# Shaping a minibinder against a hemerythrin domain

The starting design is a 65-residue helical minibinder that lays its third helix against a hemerythrin domain-containing protein from a Fulvivirga species.

Target sequence: MRRHPSLIPLSRFHRSILFVALMVKKNAPAIQGYPTLLEDKTAYAFDFYNEKLKKHFEVEQQILFPQIAGKDQALDELIREMVQERVHLDNLFMKLQSRNVSEKQLNHLGNTLEKHIRKEERIFFQKIQQVFTSEELDQLKL

Starting binder sequence: MLSLKELFKKFKASTDKKERKALHKELKKRSKEAKKKANEDYSDEVWNDFIYAKIFPLNFKGEKF

Co-folded model of the target and the binder:
Amino acid sequence: MRRHPSLIPLSRFHRSILFVALMVKKNAPAIQGYPTLLEDKTAYAFDFYNEKLKKHFEVEQQILFPQIAGKDQALDELIREMVQERVHLDNLFMKLQSRNVSEKQLNHLGNTLEKHIRKEERIFFQKIQQVFTSEELDQLKL
Amino acid sequence: MLSLKELFKKFKASTDKKERKALHKELKKRSKEAKKKANEDYSDEVWNDFIYAKIFPLNFKGEKF
Repeated sequence: MRRHPSLIPLSRFHRSILFVALMVKKNAPAIQGYPTLLEDKTAYAFDFYNEKLKKHFEVEQQILFPQIAGKDQALDELIREMVQERVHLDNLFMKLQSRNVSEKQLNHLGNTLEKHIRKEERIFFQKIQQVFTSEELDQLKL
Repeated sequence: MLSLKELFKKFKASTDKKERKALHKELKKRSKEAKKKANEDYSDEVWNDFIYAKIFPLNFKGEKF
């Protein structure tokens, strides 16, 4: 499954997101330098959200989505789905601010984040590349 | 062929030093290949291997291979 060069920087950051999603789950592998305790995982997830993930979502929603909207009805529905899923993810992440979350809640966030990012790569970005020509994608301002 | 996840689980479960050395060598080789392939292929299988390639530590608490 190939990725257009203009989308590669976003897809590369999605790898970082999938790694974070794995590391906050109940069954996360024990790796030196990464959190293992619930409180440490919670802080790790919340810091990632505030320092990196929010900005990534903003770039996609404010810069990418307007450039691809309006050309294809199925793609426009996927845009709406992505935005709706991100409202849900934002709410899950904001609950971490209290630092009073259960292992089950954090594991759910990890699974929900993973599913969202895999959908973005497998379905949404694939659909973008099907709807737009390579020349049109070369013109994306990201 | 076993995924990187399955190879890593097999390595963690192994107590035989010869087997561990062989599995570590294979994990190191497959991790390099997974990182290269991930630049060209964005399928779930390649991403799953890539994530485990990122997880696979270069050493295991001072153990030499």

All structures and binding effects here are computed, not measured.

On the binder's helix 3, W47 rests against target H14, R15, L18 and E121. Binder D44 forms salt bridges with target R118 and R122, and binder N48 hydrogen-bonds to that same R118. Further along, binder F50 meets target R15, I51 meets target L18, and I55 covers target F19, P29 and I31. The end of helix 2 and the following loop hold target R15 and the target's N-terminus.

Each step is compared with the incumbent, the best design so far. Swaps are always in the binder.

## The end of helix 2 and its loop

Step 1. What does D41->M + S43->A do in the loop?

Prediction: The variant ranks lower and is dropped. D41 hydrogen-bonds to the backbone of target M1, which S43 only grazes. Methionine is a poor substitute in such a bond, a possible cause, but the variant has no reliable placement and the swaps cannot be separated.

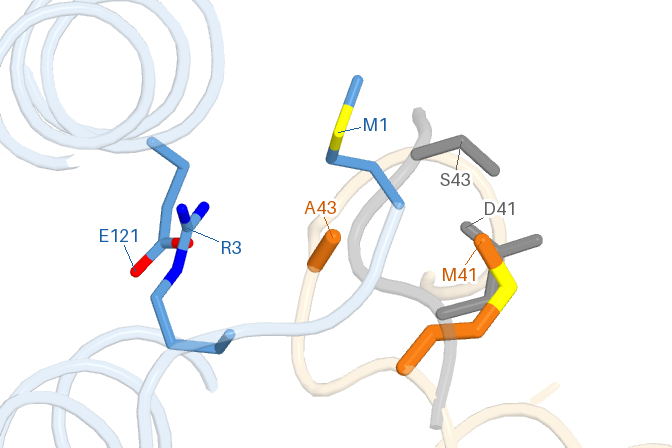
D41->M + S43->A near target M1, R3 and E121, with old side chains gray, new ones orange and target residues blue. Only one of the repeated predictions is pictured each time, with dashes for its possible hydrogen bonds; the text counts only contacts that most of the models share.

Step 2. How about A38->G, in helix 2?

Prediction: A far weaker binder is expected, so alanine stays. The backbone of A38 hydrogen-bonds to target R15. Glycine has the same backbone groups, but its flexibility may loosen the helix that positions them. No dependable complex emerges to check this.

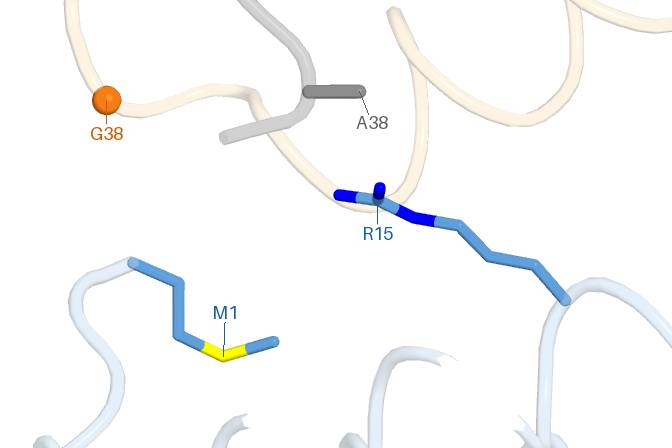
A38->G laid onto the earlier pose, beside target M1 and R15.

Step 3. What follows from N39->D, next door?

Prediction: The ranking hardly moves, and the incumbent stands. N39 only brushes target R12 and R15, whereas aspartate forms salt bridges with both. Meanwhile binder I51 loses target L18. That loss, or the cost of stripping water from the charges, may cancel the gain.

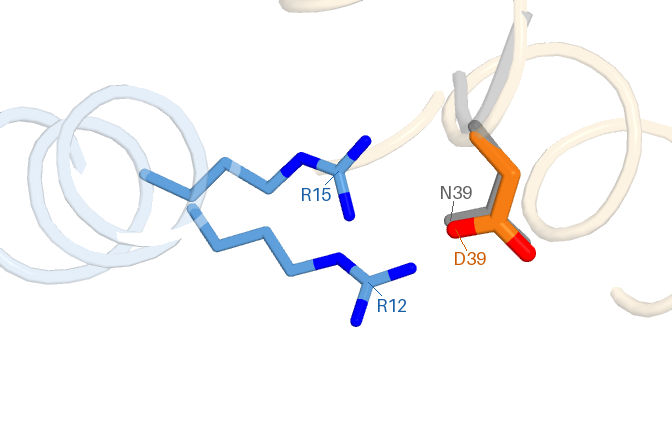
N39->D with target R12 and R15.

Step 4. What about E40->R + F50->P, in helices 2 and 3?

Prediction: The pair ranks far lower and is discarded. E40 lies lightly against target M1 and R2, and F50 against target R15, but the variant's position is uncertain. Arginine could repel target R2, and proline could kink helix 3.

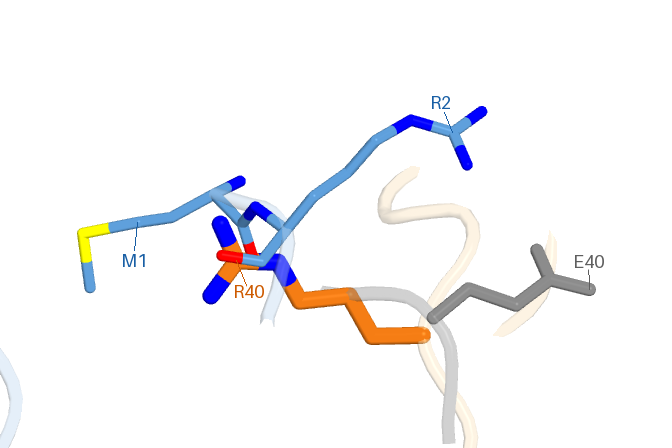
E40->R overlaid on the earlier pose, near target M1 and R2.

Step 5. How does the loop respond to Y42->P?

Prediction: This design is expected to bind much more weakly and is set aside. Y42 makes a backbone hydrogen bond with target M1 and leans on target R3 and S11. Proline lacks both the backbone NH and the aromatic ring, which may be why no convincing pose appears.

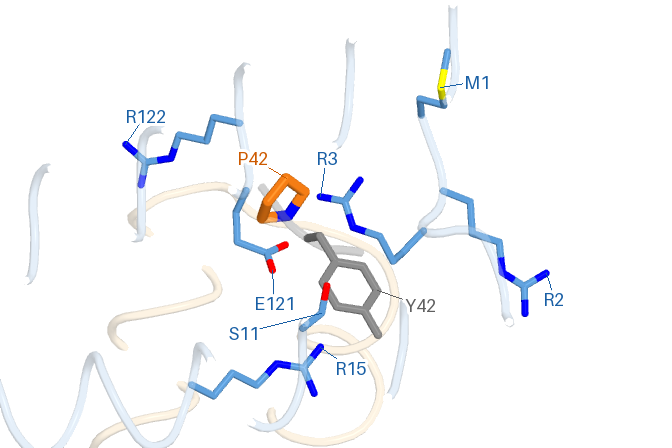
Y42->P amid target M1, R2, R3, S11, R15, E121 and R122.

## Helix 3 and its flanking loops

Step 6. What comes of I51->L, midway along helix 3?

Prediction: It ranks higher and becomes the incumbent. Isoleucine contacts target L18, while leucine reaches both L18 and F19. Moving the branch one carbon outward seems to fit this hydrophobic patch better, and leucine also favors helices.

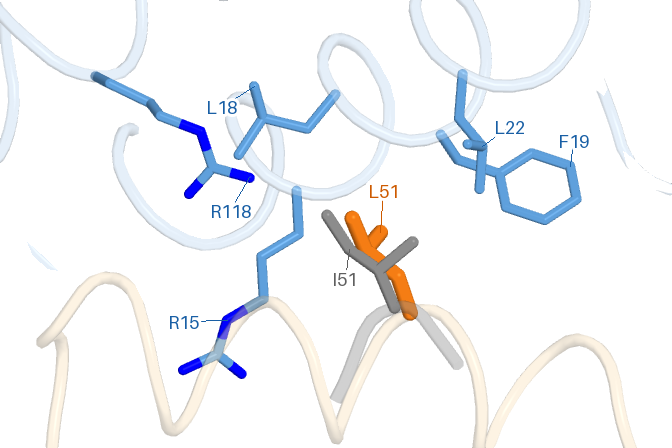
I51->L with target R15, L18, F19, L22 and R118.

Step 7. What happens with Y42->P + I55->V + K61->G + G62->N, spanning helix 3 and the loops on either side?

Prediction: A stronger binder is expected, and all four swaps carry forward. P42 gives up tyrosine's backbone bond and only skims the target. V55 contacts target P29 and I31, where the preceding incumbent's I55 meets target F19 and I31. Position 61 loses a faint touch on target Q32, and 62 has no lasting contact either way.

Elsewhere, binder A38 trades its hydrogen bond to target R15 for packing, and D41 releases target M1. Binder N39 gains a backbone bond with target R3 and contact with target I8. This new grip may explain why proline, costly in step 5, is tolerated alongside L51 and these swaps, though none can claim the credit alone.

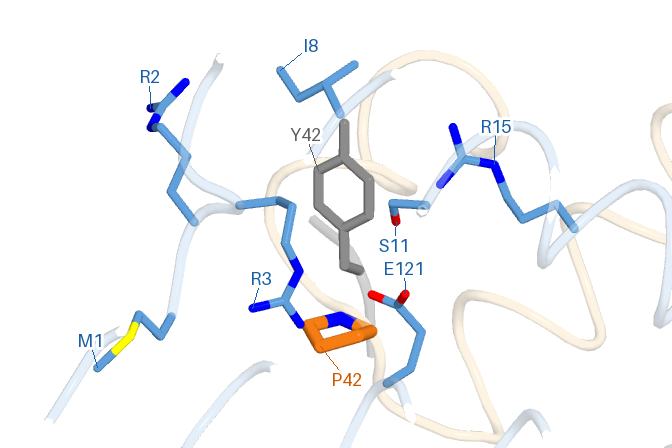
Y42->P among target M1, R2, R3, I8, S11, R15 and E121.

Step 8. Where does K54->Y, on helix 3, leave the design?

Prediction: It ranks far lower, so lysine remains. K54 lies against target F19, presumably through its flexible carbon chain. A rigid ring may not fit there, but without a trustworthy pose this is conjecture.

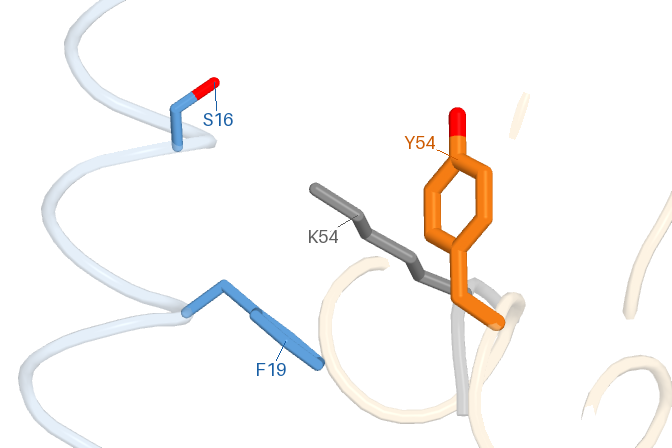
K54->Y beside target S16 and F19.

Step 9. And F50->M + Y52->F, on the same helix?

Prediction: A weaker binder is expected, and neither swap is kept. Methionine preserves the contact with target R15, while F52 loses tyrosine's light touch on target L22 and P29. Binder P42 gains target Q126, but A38 comes off target R15 and N39 off target I8. These indirect losses may matter.

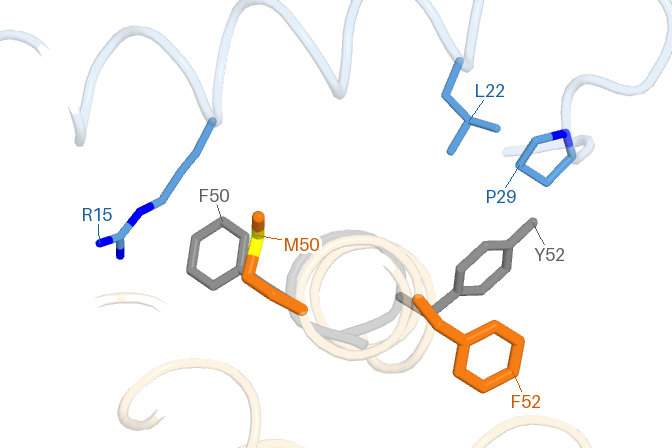
F50->M + Y52->F with target R15, L22 and P29.

Step 10. What does helix 3 make of F50->L + N59->Q?

Prediction: The pair ranks higher and joins the incumbent. L50 has less contact with target R15 than phenylalanine does. Q59 keeps the hydrogen bond to the backbone of target A30 but loses asparagine's contact with target I31.

The benefit may lie elsewhere: binder L51 gains target L22, L58 gains target F19, and P42 gains target Q126. Better seating on the hydrophobic patch could outweigh the packing that binder A38, D44 and V55 lose with target R15, R118 and I31, respectively.

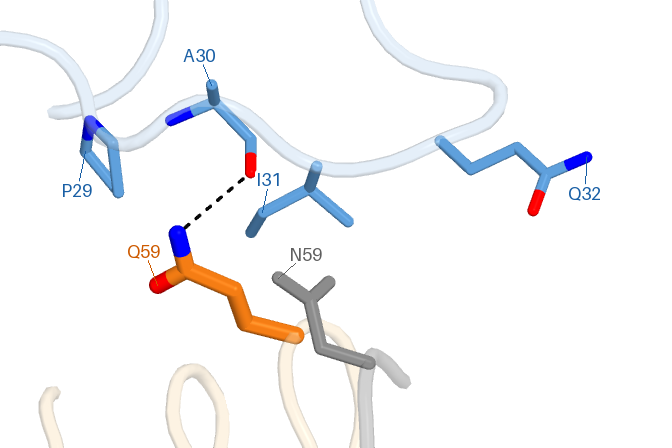
N59->Q alongside target P29, A30, I31 and Q32.

Step 11. How does A38->H + E40->Q + D44->N + L58->I fare, across helices 2 and 3?

Prediction: It ranks far lower, and all four are dropped. In the incumbent, A38 grazes target R15, E40 meets target R2, D44 pairs with target R118 and R122, and L58 covers target F19 and I31. Removing two negative charges beside arginines is a plausible cause, but the variant cannot be placed reliably and any swap could contribute.

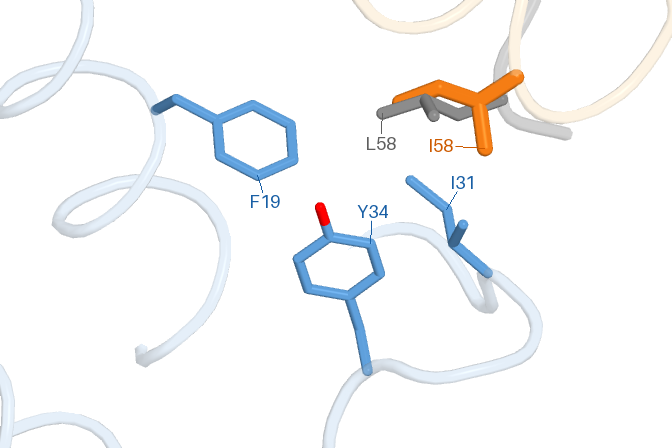
L58->I superimposed on the earlier pose, with target F19, I31 and Y34.

## Around the target's N-terminus and R15

Step 12. What is the effect of S43->V, in the loop before helix 3?

Prediction: Much weaker binding is expected, and serine stays. S43 has no steady partner, whereas valine settles against target R3. The binder shifts, with N39 losing target R3 and I8, and P42 losing target Q126. The new contact apparently comes at the expense of a better arrangement.

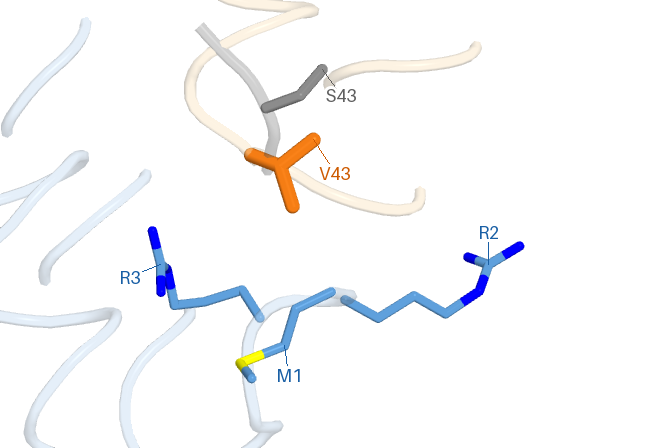
S43->V near target M1, R2 and R3, with the old binder laid onto the new pose.

Step 13. What about E40->L + P42->H, where helix 2 enters that loop?

Prediction: The variant ranks far lower and is not retained. H42 exchanges proline's contact with target Q126 for target R3 and restores the backbone bond to target M1. However, L40 barely reaches target R2, glutamate's partner, and binder N39 loses target I8. The missing negative charge may outweigh the recovered bond.

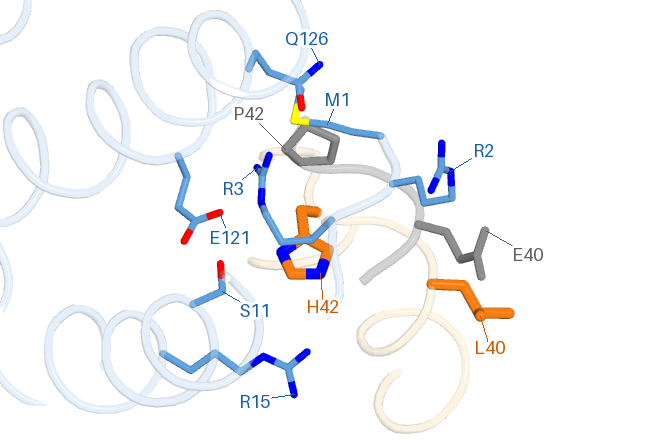
E40->L + P42->H with target residues including M1, R2, R3 and Q126.

Step 14. How does W47->Y, on helix 3, compare?

Prediction: A far weaker binder is expected, so tryptophan remains. Tyrosine still touches target R15, L18 and E121, and adds hydrogen bonds to the two charged residues. Yet it loses target H14, and binder L51 loses target L22. The broad indole ring seems to be worth more here than added polar bonds.

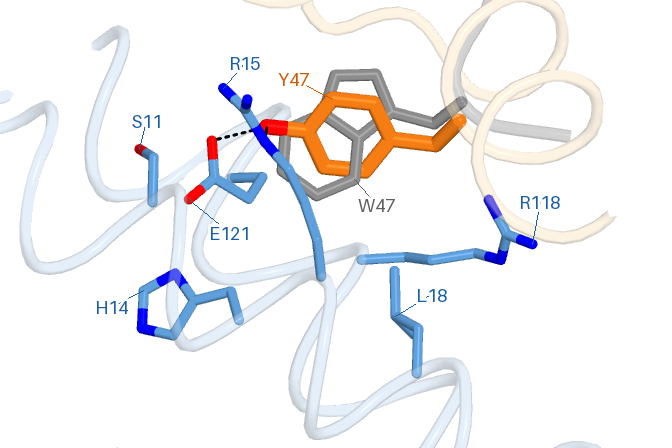
W47->Y among target S11, H14, R15, L18, R118 and E121.

Step 15. What does E40->K do by itself in helix 2?

Prediction: It ranks far lower, leaving glutamate in place. Close contact with target R2 fades to a brush with target M1 and R2, and binder N39 loses target I8. A preference for negative charge here would fit this result and the arginine, glutamine and leucine variants, though those carry other swaps.

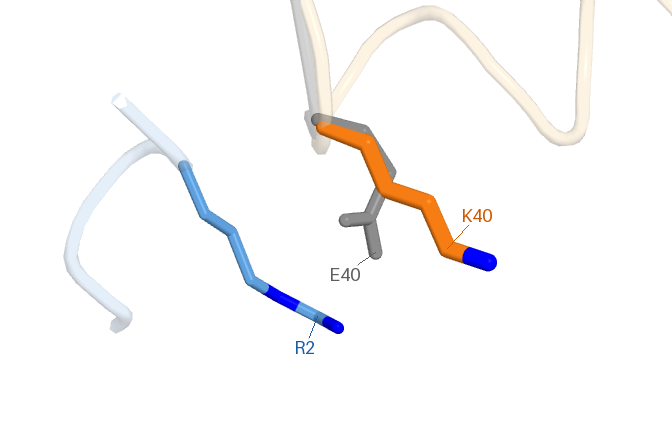
E40->K next to target R2.

## The edges of the interface

Step 16. What happens with F8->Y, over in helix 1?

Prediction: It ranks higher and is carried forward. Binder F8 has no stable target contact, and tyrosine only just reaches target P29. Binder W47 gains target S11, while P42 moves from target Q126 to R3. A subtle reseating is possible, but the contacts do not clearly explain the gain.

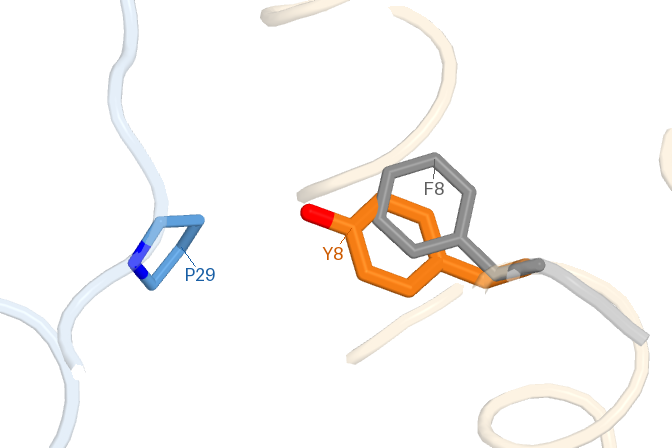
F8->Y near target P29.

Step 17. And N39->G, near the end of helix 2?

Prediction: The design is expected to be a much weaker binder, so asparagine stays. N39 shares a backbone bond with target R3, touches target I8 and hydrogen-bonds to target R15. Glycine loses all of this, although binder L51 gains target L18. Given aspartate's neutral showing earlier, the position seems to suit a short polar side chain, and glycine may also fray the helix.

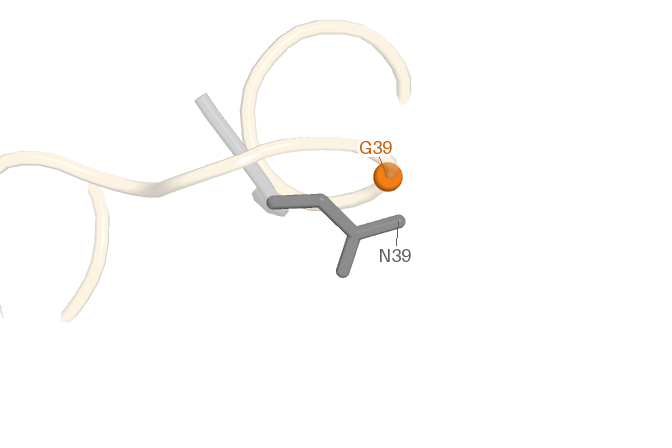
N39->G with the old binder laid onto the new pose and no target residue close enough to draw.

Step 18. What does Q59->R do at the far end of helix 3?

Prediction: It ranks lower, and glutamine is retained. Arginine keeps the bond to the backbone of target A30 but loses the incumbent's packing against target A30 and I31. Binder L50 leaves target R15, L51 trades target L22 for L18, and V55 trades target F19 for I31. The longer, charged side chain may fit this target loop less well than a neutral amide.

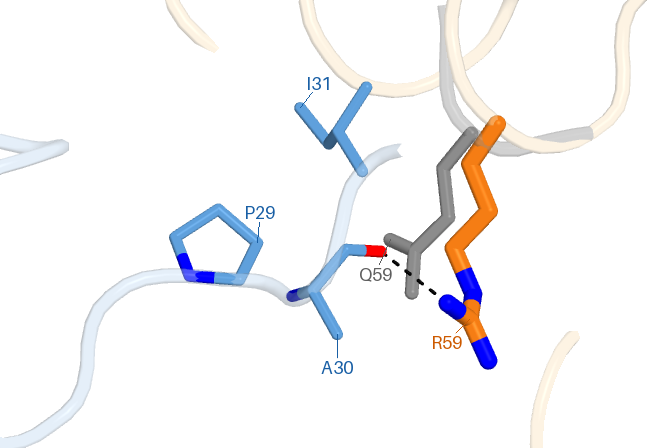
Q59->R beside target P29, A30 and I31.

## The whole interface

The best design comes from step 16 and carries F8->Y + Y42->P + F50->L + I51->L + I55->V + N59->Q + K61->G + G62->N. It ranks far higher than the start, and its interface is predicted with confidence.

Final binder sequence: MLSLKELYKKFKASTDKKERKALHKELKKRSKEAKKKANEDPSDEVWNDLLYAKVFPLQFGNEKF

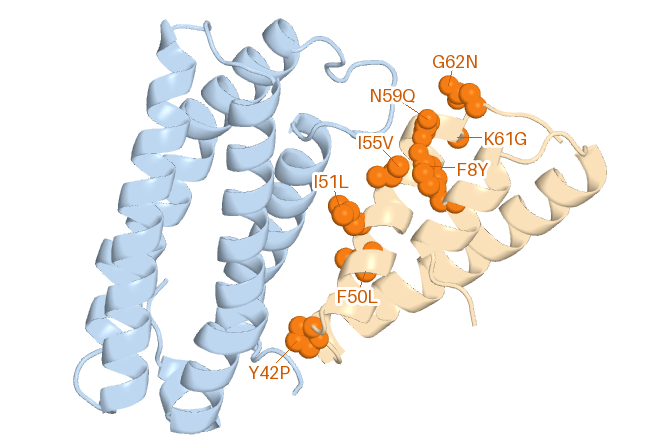
The final complex, with the target pale blue, the binder pale orange and side chains that differ from the start as orange spheres.

The predictions favor acidic and polar side chains facing the target's arginines. Binder E40 forms a salt bridge with target R2, D44 pairs with target R118 and R122, and N48 hydrogen-bonds to target R118. A short polar residue at binder position 39 ties together target R3, I8 and R15. At the center, they favor tryptophan at 47, spanning target S11, H14, R15, L18 and E121.

Further along helix 3, they favor aliphatic side chains: binder L50 against target R15, and binder L51, K54, V55 and L58 around target F19, reaching target L22, P29 and I31. A neutral amide at 59 meets the backbone of target A30, and tyrosine is preferred to phenylalanine at binder position 8.

They disfavor glycine at binder positions 38 and 39, positive charge at 40 and 59, valine at 43, and tyrosine at 47 and 54. Proline at 42 depends on its surroundings, and a new contact appears to help only when the rest of the binder stays well seated.